The starting design was an 88-residue minibinder that laid two helices against a LytTr DNA-binding domain-containing protein from Eubacterium. All structures and binding effects here are model predictions, and experiments might show something different.

Target sequence: MKIRLAISDEHMEEVIQLLESKGIEIDDDAEYTLIQNNKYVEHITTKNEKTGEKAYISVDEILYIESFGHQIEIRTNDGLYLGKDPLYQLEGMLEPKKFTRISKSVIVANAKIKQINPSFAMKFTLIMVDGKKLEVTRGYYYSFKNVFHI

Starting binder sequence: GKEEIRRQIEEVEAQIIALNEEYKGPVAVMYAKYKEFVAENGPDGAASGKMTLWKSKYAAEDAEMDRIEAQMEPLMAILERLEAELAQ

Computed backbone of the complex, before any changes:
């Protein structure tokens, strides 16, 4: 049986040793993912979009995460990465004081928002530090306002 | 008919646009202050009682945003009703 890990760095070695002692192989492409309850991750398993190489991205490098159908794109200053975790799992894995879901398809890093502009019909348009424009949709309007005190 | 509904939608939309233009000012002020606060106190500070005390300094901006939102919400409800009527 193969498992991919989406857990905090704190217990990573201990969990790997335990799972391997039970004959479970750790595989970044495994069908099943072990997720840690009540803890946030410091890194996310990804794939570099251009090279295809595996990459463990520090959450501090993330600008924003976008979902396009079943594909998860993670934008950093160093490039674009493809995520292995669905957006709803990423939302639970990332610290809510550092990351905010702004629509069904987008999570932003709070510290990487350059500008917040109100837009039509109780929405916001965000300008990210890399110039990307992202929309806070109406379903996320009030939660977004609470995070940023606007 | 549907022509009258479209005219009413345009009138409501124009009012929403005007309120949105008013909203831009206080949002820009508050976000600039939020960024200053977080730069000084870190993201942990933003989730603390320090942010509440800090924000109390901007009661005028808060009141303006609250006034605009209170005017915006009934217009949004009217717009949603009119759009539903047009779709029938």
């Amino acid at each position: 049986m193969k498992i991919r890990l989406a857990i905090s760095d704190e217990h990573m070695e201990e969990v790997i040793q335990l799972l391997e002692s039970k004959g479970i192989e750790i595989d970044d492409d495994a069908e099943y993912t072990l997720i840690q309850n009540n803890k946030y991750v410091e890194h996310i398993t990804t794939k570099n979009e251009k090279t295809g190489e595996k990459a463990y991205i520090s959450v501090d490098e993330i600008l924003y995460i976008e979902s396009f159908g079943h594909q998860i794109e993670i934008r950093t200053n160093d490039g674009l990465y493809l995520g292995k975790d669905p957006l709803y799992q990423l939302e639970g894995m990332l610290e809510p004081k550092k990351f905010t879901r702004i629509s069904k398809s987008v999570i932003v890093a709070n510290a990487k928002i350059k500008q917040i502009n109100p837009s039509f019909a109780m929405k916001f348009t965000l300008i990210m530090v890399d110039g990307k424009k992202l929309e806070v949709t109406r379903g996320y309007y009030y939660s977004f306002k609470n995070v940023f005190h606007i | 008919g549907k022509e009258e509904i479209r005219r009413q939608i345009e009138e409501v939309e124009a009012q929403i646009i005007a309120l949105n233009e008013e909203y831009k000012g206080p949002v820009a002020v508050m976000y600039a202050k939020y960024k200053e606060f977080v730069a000084e106190n870190g993201p942990d500070g933003a989730a603390s009682g320090k942010m509440t005390l800090w924000k109390s300094k901007y009661a005028a901006e808060d009141a303006e945003m609250d006034r605009i939102e209170a005017q915006m919400e009934p217009l949004m409800a009217i717009l949603e009703r009119l759009e539903a009527e047009l779709a029938q």

The binder's first helix ran from the target's F120, past P118 and I116, to F148. Its second helix lay against the target's H149, I150 and M122 and formed salt bridges with K145 and R138, while the loop between the helices reached the target's K97. Each variant carried one binder mutation and was compared with the working design, the best one up to that point.

## M72Y

We begin in the second helix, where M72Y was predicted to be severely damaging. The methionine had rested against the target's M122, and with tyrosine the model could not place the binder reliably. A rigid, polar-tipped ring may have fitted poorly where a flexible chain had been.

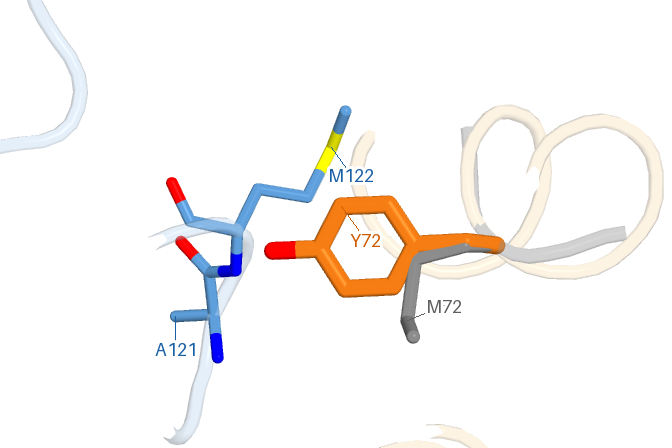
M72Y laid onto the earlier pose, with the old side chain gray, the new one orange and the target's A121 and M122 blue. Dashes in these pictures mark polar contacts in a single prediction; the text counts only contacts that most of the models share.

## E73D

Next door, E73D came out far behind in the prediction. The glutamate had touched the target's M122 and hydrogen-bonded to its Y142. Aspartate kept the charge but was a carbon shorter, so reach may have mattered, although the variant's pose was too uncertain to confirm that.

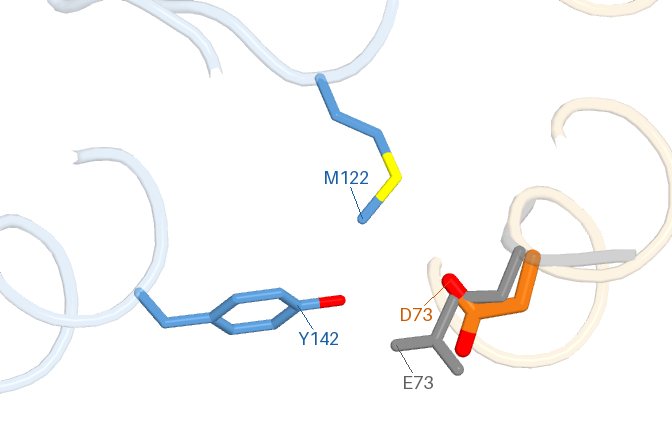
E73D laid onto the earlier pose, beside the target's M122 and Y142.

## D44N

In the loop, D44N was predicted to bind more weakly. The aspartate had formed a salt bridge with the target's K97, whereas the neutral asparagine only grazed the target's N146. Losing the charge pair was a plausible cause. The binder's N20 also lost its contacts with the target's P118 and S119.

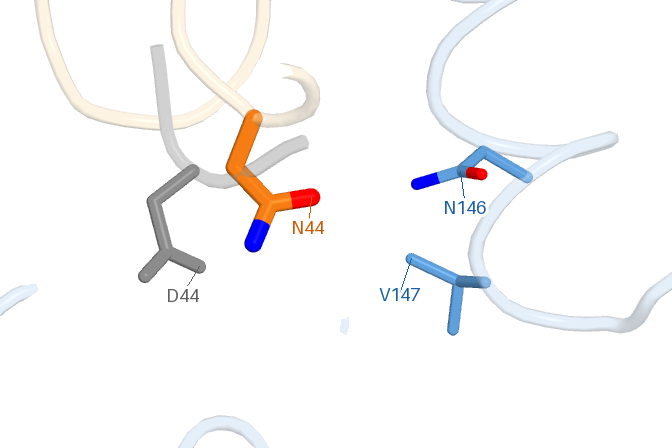
D44N near the target's N146 and V147, with the old binder laid onto the new pose.

## I17Y

I17Y, in the first helix, left predicted binding about the same. Isoleucine had leaned on the target's F120, and tyrosine hardly reached it. The binder's E13, I16 and L79 also met that ring, which may explain why one weaker contact mattered little.

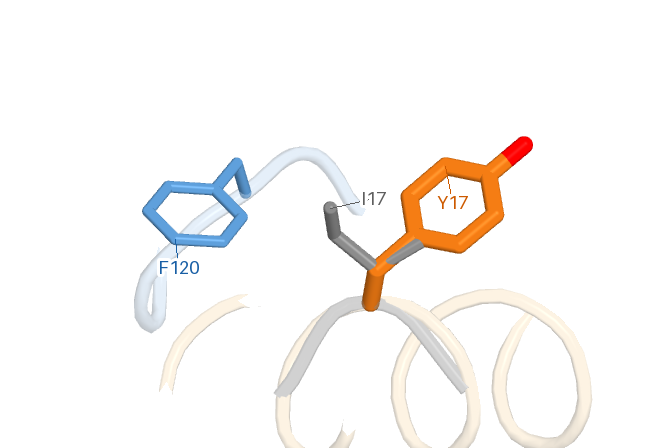
I17Y beside the target's F120.

## I16V

One residue earlier, I16V was predicted to be tolerated, with no clear gain or loss. Valine still met the target's F120, so the extra carbon of isoleucine seemed dispensable, though the binder's M76 lost touch with the target's R138. The starting sequence remained the working design.

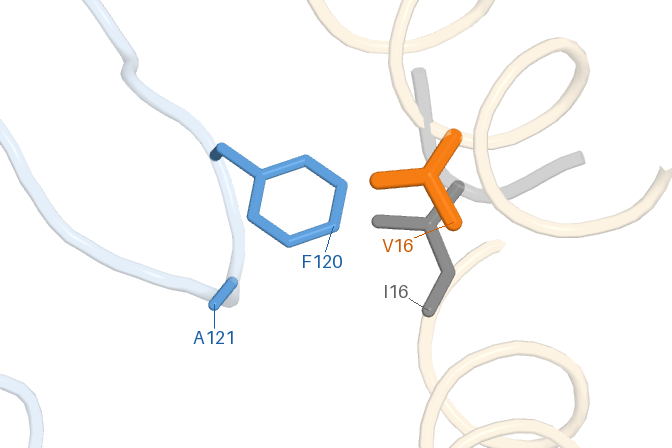
I16V beside the target's F120 and A121.

## V27A

Midway along the first helix, V27A was computed to be strongly unfavorable. Valine had spanned the target's I116 and P118, while alanine reached only P118, probably leaving a gap in the hydrophobic packing. The binder's N20 again lost its contacts, and new ones made by its M30, Y31 and E73 did not compensate.

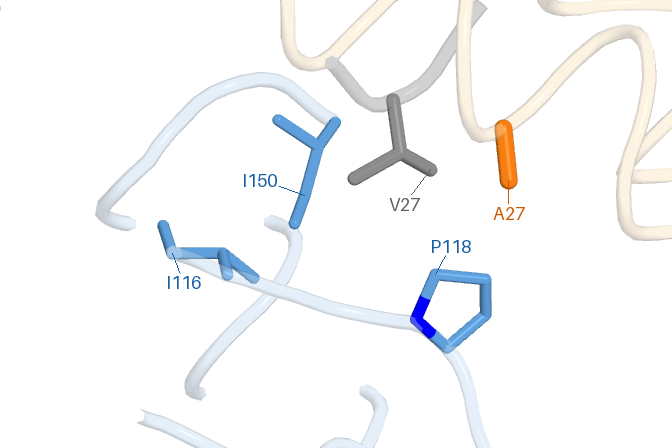
V27A with the target's I116, P118 and I150.

## Y34K

Farther along that helix, Y34K was predicted to destabilize the complex greatly. The tyrosine had lain against the target's F148 and H149, and the lysine variant found no dependable position on the target. A thin, charged chain was presumably a poor substitute for a broad ring against those aromatic side chains.

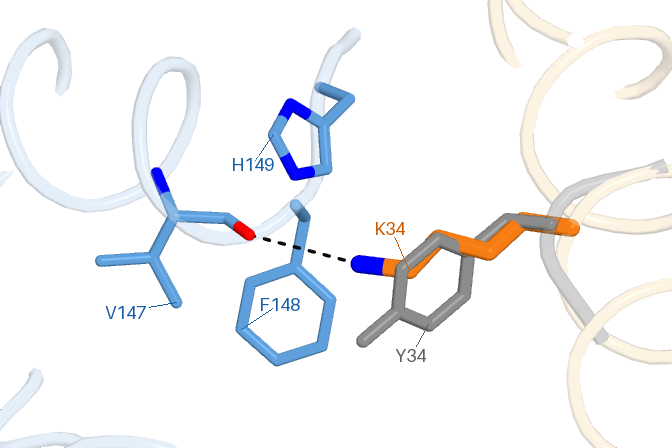
Y34K near the target's V147, F148 and H149.

## K55L

Back in the second helix, K55L fell far behind in the prediction. Lysine had rested against the target's H149, and with leucine the binding arrangement became uncertain. The site may have needed a long, flexible chain or a polar tip, but the contacts could not tell us which.

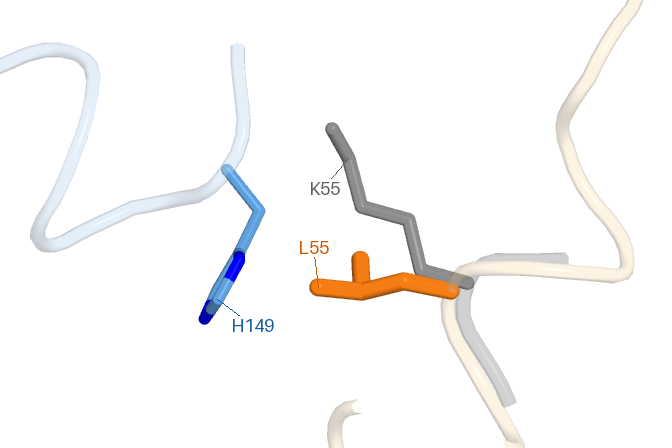
K55L laid onto the earlier pose, next to the target's H149.

## Y23W

With Y23W, the binder was predicted to bind more weakly. This first-helix tyrosine had touched the target's P118 and F124 while hydrogen-bonding to its Y141 and K145. Tryptophan kept the packing and lay against Y141, but made neither hydrogen bond, suggesting that the hydroxyl was worth more than a larger ring. The binder's N20 contacts disappeared here too.

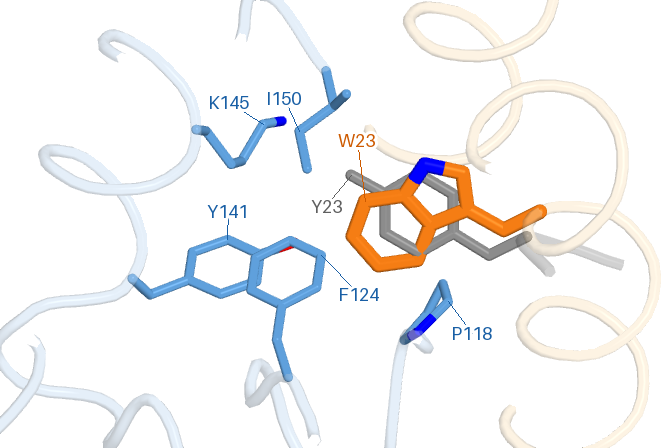
Y23W among the target's P118, F124, Y141, K145 and I150.

## M30D

M30D, also in the first helix, was predicted to be highly damaging. The methionine had only brushed the target's H149 and I150, yet the aspartate variant had no trustworthy pose. So light a contact hardly explained the loss. Aspartate may have put a charge in nonpolar surroundings, or unsettled the helix.

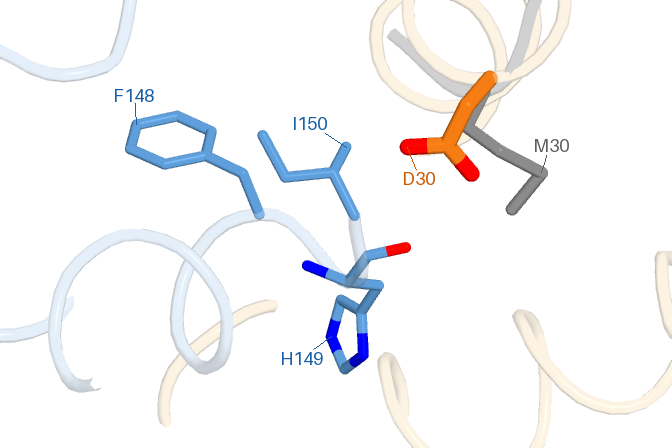
M30D laid onto the earlier pose, near the target's F148, H149 and I150.

## P43L

Returning to the loop, P43L came out ahead in the prediction and became the working design. Proline had skimmed the target's K97 and K98. Leucine settled against K97 and hydrogen-bonded to it through the binder's backbone, perhaps helped by a loop freed from proline's ring. The binder's V27 also gained contact with the target's I150, and its W54 with H149.

Notice that the binder's N20 lost the same contacts here as in several weaker variants, so that loss alone was a poor guide to the outcome.

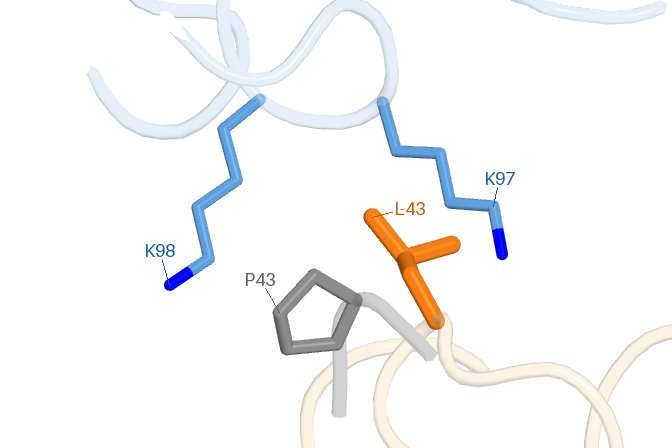
P43L beside the target's K97 and K98.

## Y31F

Y31F, in the first helix, was predicted to bind more tightly and was carried forward alongside P43L. In the working design, tyrosine had hydrogen-bonded to the target's backbone at N110 and I113, with its ring against I113, I116 and F148. Phenylalanine gave up those bonds, kept the ring contacts and added the target's Q115. Burying a hydroxyl costs it its bonds to water, and here that cost may not have been repaid.

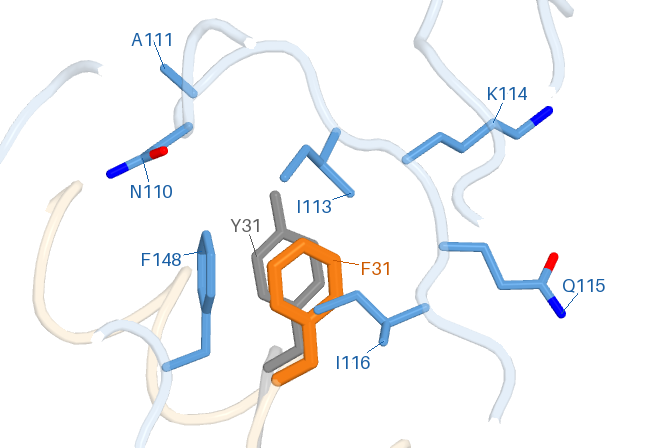
Y31F with the target's N110, I113, Q115, I116 and F148.

## D62K

The charge reversal D62K, in the second helix, was computed to be favorable and joined the working design. Aspartate had scarcely reached the target's H149. The longer lysine lay along H149 and I150 and hydrogen-bonded to the backbone of I150, apparently outweighing its closeness to the target's similarly charged K145.

The binder's M30 also closed in on H149 and I150, and its F31 on the target's K114. Meanwhile, the binder's L43 stopped resting against K97, and its M51 against H149.

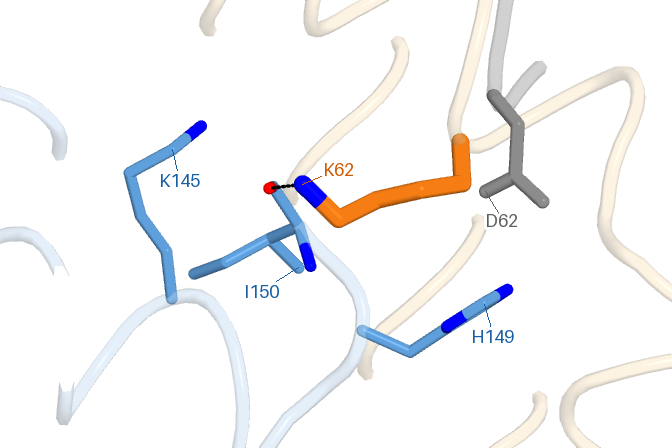
D62K beside the target's K145, H149 and I150.

## E69F

Farther down that helix, E69F made little difference to predicted binding and was not kept. Glutamate had made a hydrogen bond to the target's Y142 and a salt bridge to its K145. Phenylalanine still touched both residues and extended to the target's M122 and Y141. Broader packing seemed to be a roughly even trade for the polar bonds.

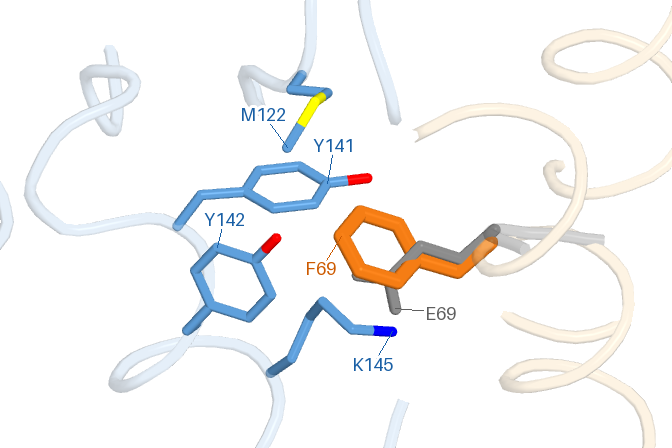
E69F among the target's M122, Y141, Y142 and K145.

## F31A

At position 31 again, F31A was predicted to bind far more weakly. Phenylalanine had covered the target's I113 through I116 as well as F148, while alanine made only glancing contact with I116 and I150. The binder's Y23 also slipped off the target's F124 and I150. Taken with Y31F, this suggested that the bulk of the ring was what mattered here, and that it served best without a hydroxyl.

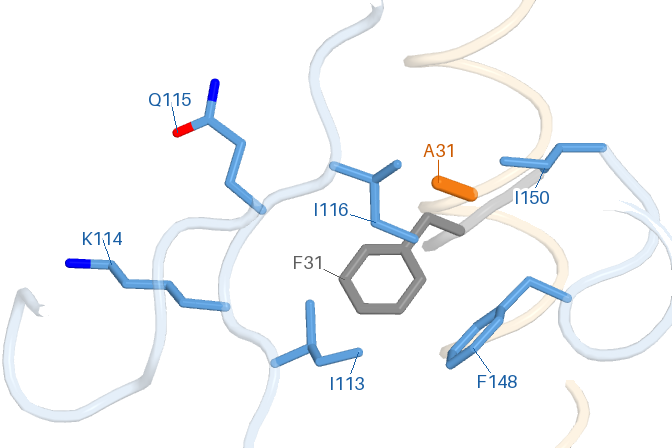
F31A with the target's I113, K114, Q115, I116, F148 and I150.

## M65F

In the second helix, M65F was predicted to destabilize the complex substantially. Methionine had rested on the target's I150, but phenylalanine turned to the target's P118, F124 and K145. Those were partners of the binder's Y23, which lost its contact with F124 and its hydrogen bond to K145. The new ring probably crowded a well-placed neighbor.

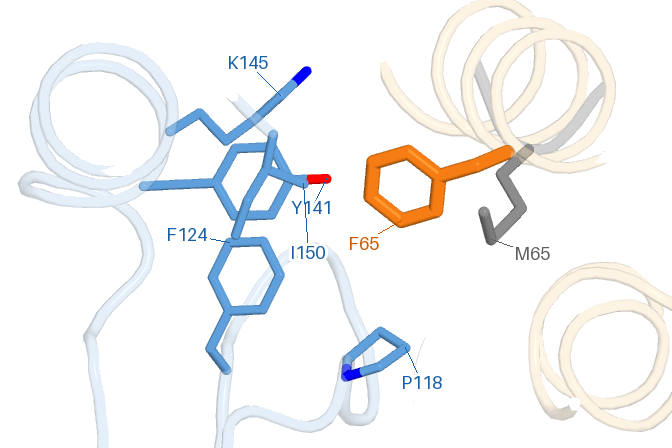
M65F near the target's P118, F124, Y141, K145 and I150, with the old binder laid onto the new pose.

## A59T

A59T, in the same helix, came out far behind in the prediction. Alanine had just grazed the target's H149, and threonine kept no consistent contact with the target. The binder's Y23, M30 and F31 each lost a contact, while others formed. These shifts did not clearly explain so large a drop, though a beta-branched side chain may have strained the helix.

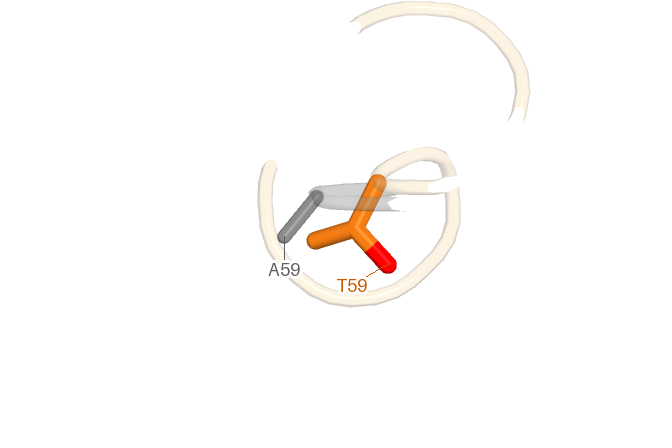
A59T with the old binder laid onto the new pose and no target residue close enough to be drawn.

## What this target wants

The best design overall combined P43L, Y31F and D62K. It was predicted to bind far more tightly than the starting design, and its interface was modelled with confidence.

Final binder sequence: GKEEIRRQIEEVEAQIIALNEEYKGPVAVMFAKYKEFVAENGLDGAASGKMTLWKSKYAAEKAEMDRIEAQMEPLMAILERLEAELAQ

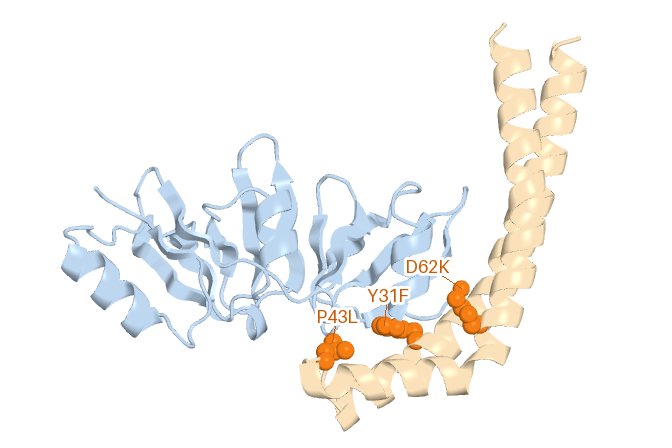
The final complex, with the target pale blue, the binder pale orange and the side chains that differ from the start as orange spheres.

The predictions favored a well-filled hydrophobic center. On the binder, that meant phenylalanine at 31 against the target's I113, I116 and F148, valine at 27 across I116 and P118, and tyrosine at 34 against F148. Around the target's H149 and I150, they favored long, flexible side chains: methionine at 30 and 65, and lysine at 55 and 62. Beside the target's M122, methionine was preferred at 72.

Among the binder's polar groups, the predictions favored the tyrosine hydroxyl at 23, near the target's K145, and the full length of glutamate at 73, reaching Y142. In the loop facing the target's K97 and K98, leucine beat proline at 43, and aspartate beat asparagine at 44, although its salt bridge was absent from the final model. There was more latitude at binder positions 16 and 17, by the target's F120, and at 69, where glutamate and phenylalanine fared alike.

The predictions argued against shrinking the binder's side chain at 27 or 31, putting aspartate at 30 or lysine at 34, introducing larger rings at 23, 65 or 72, and using leucine at 55 or threonine at 59.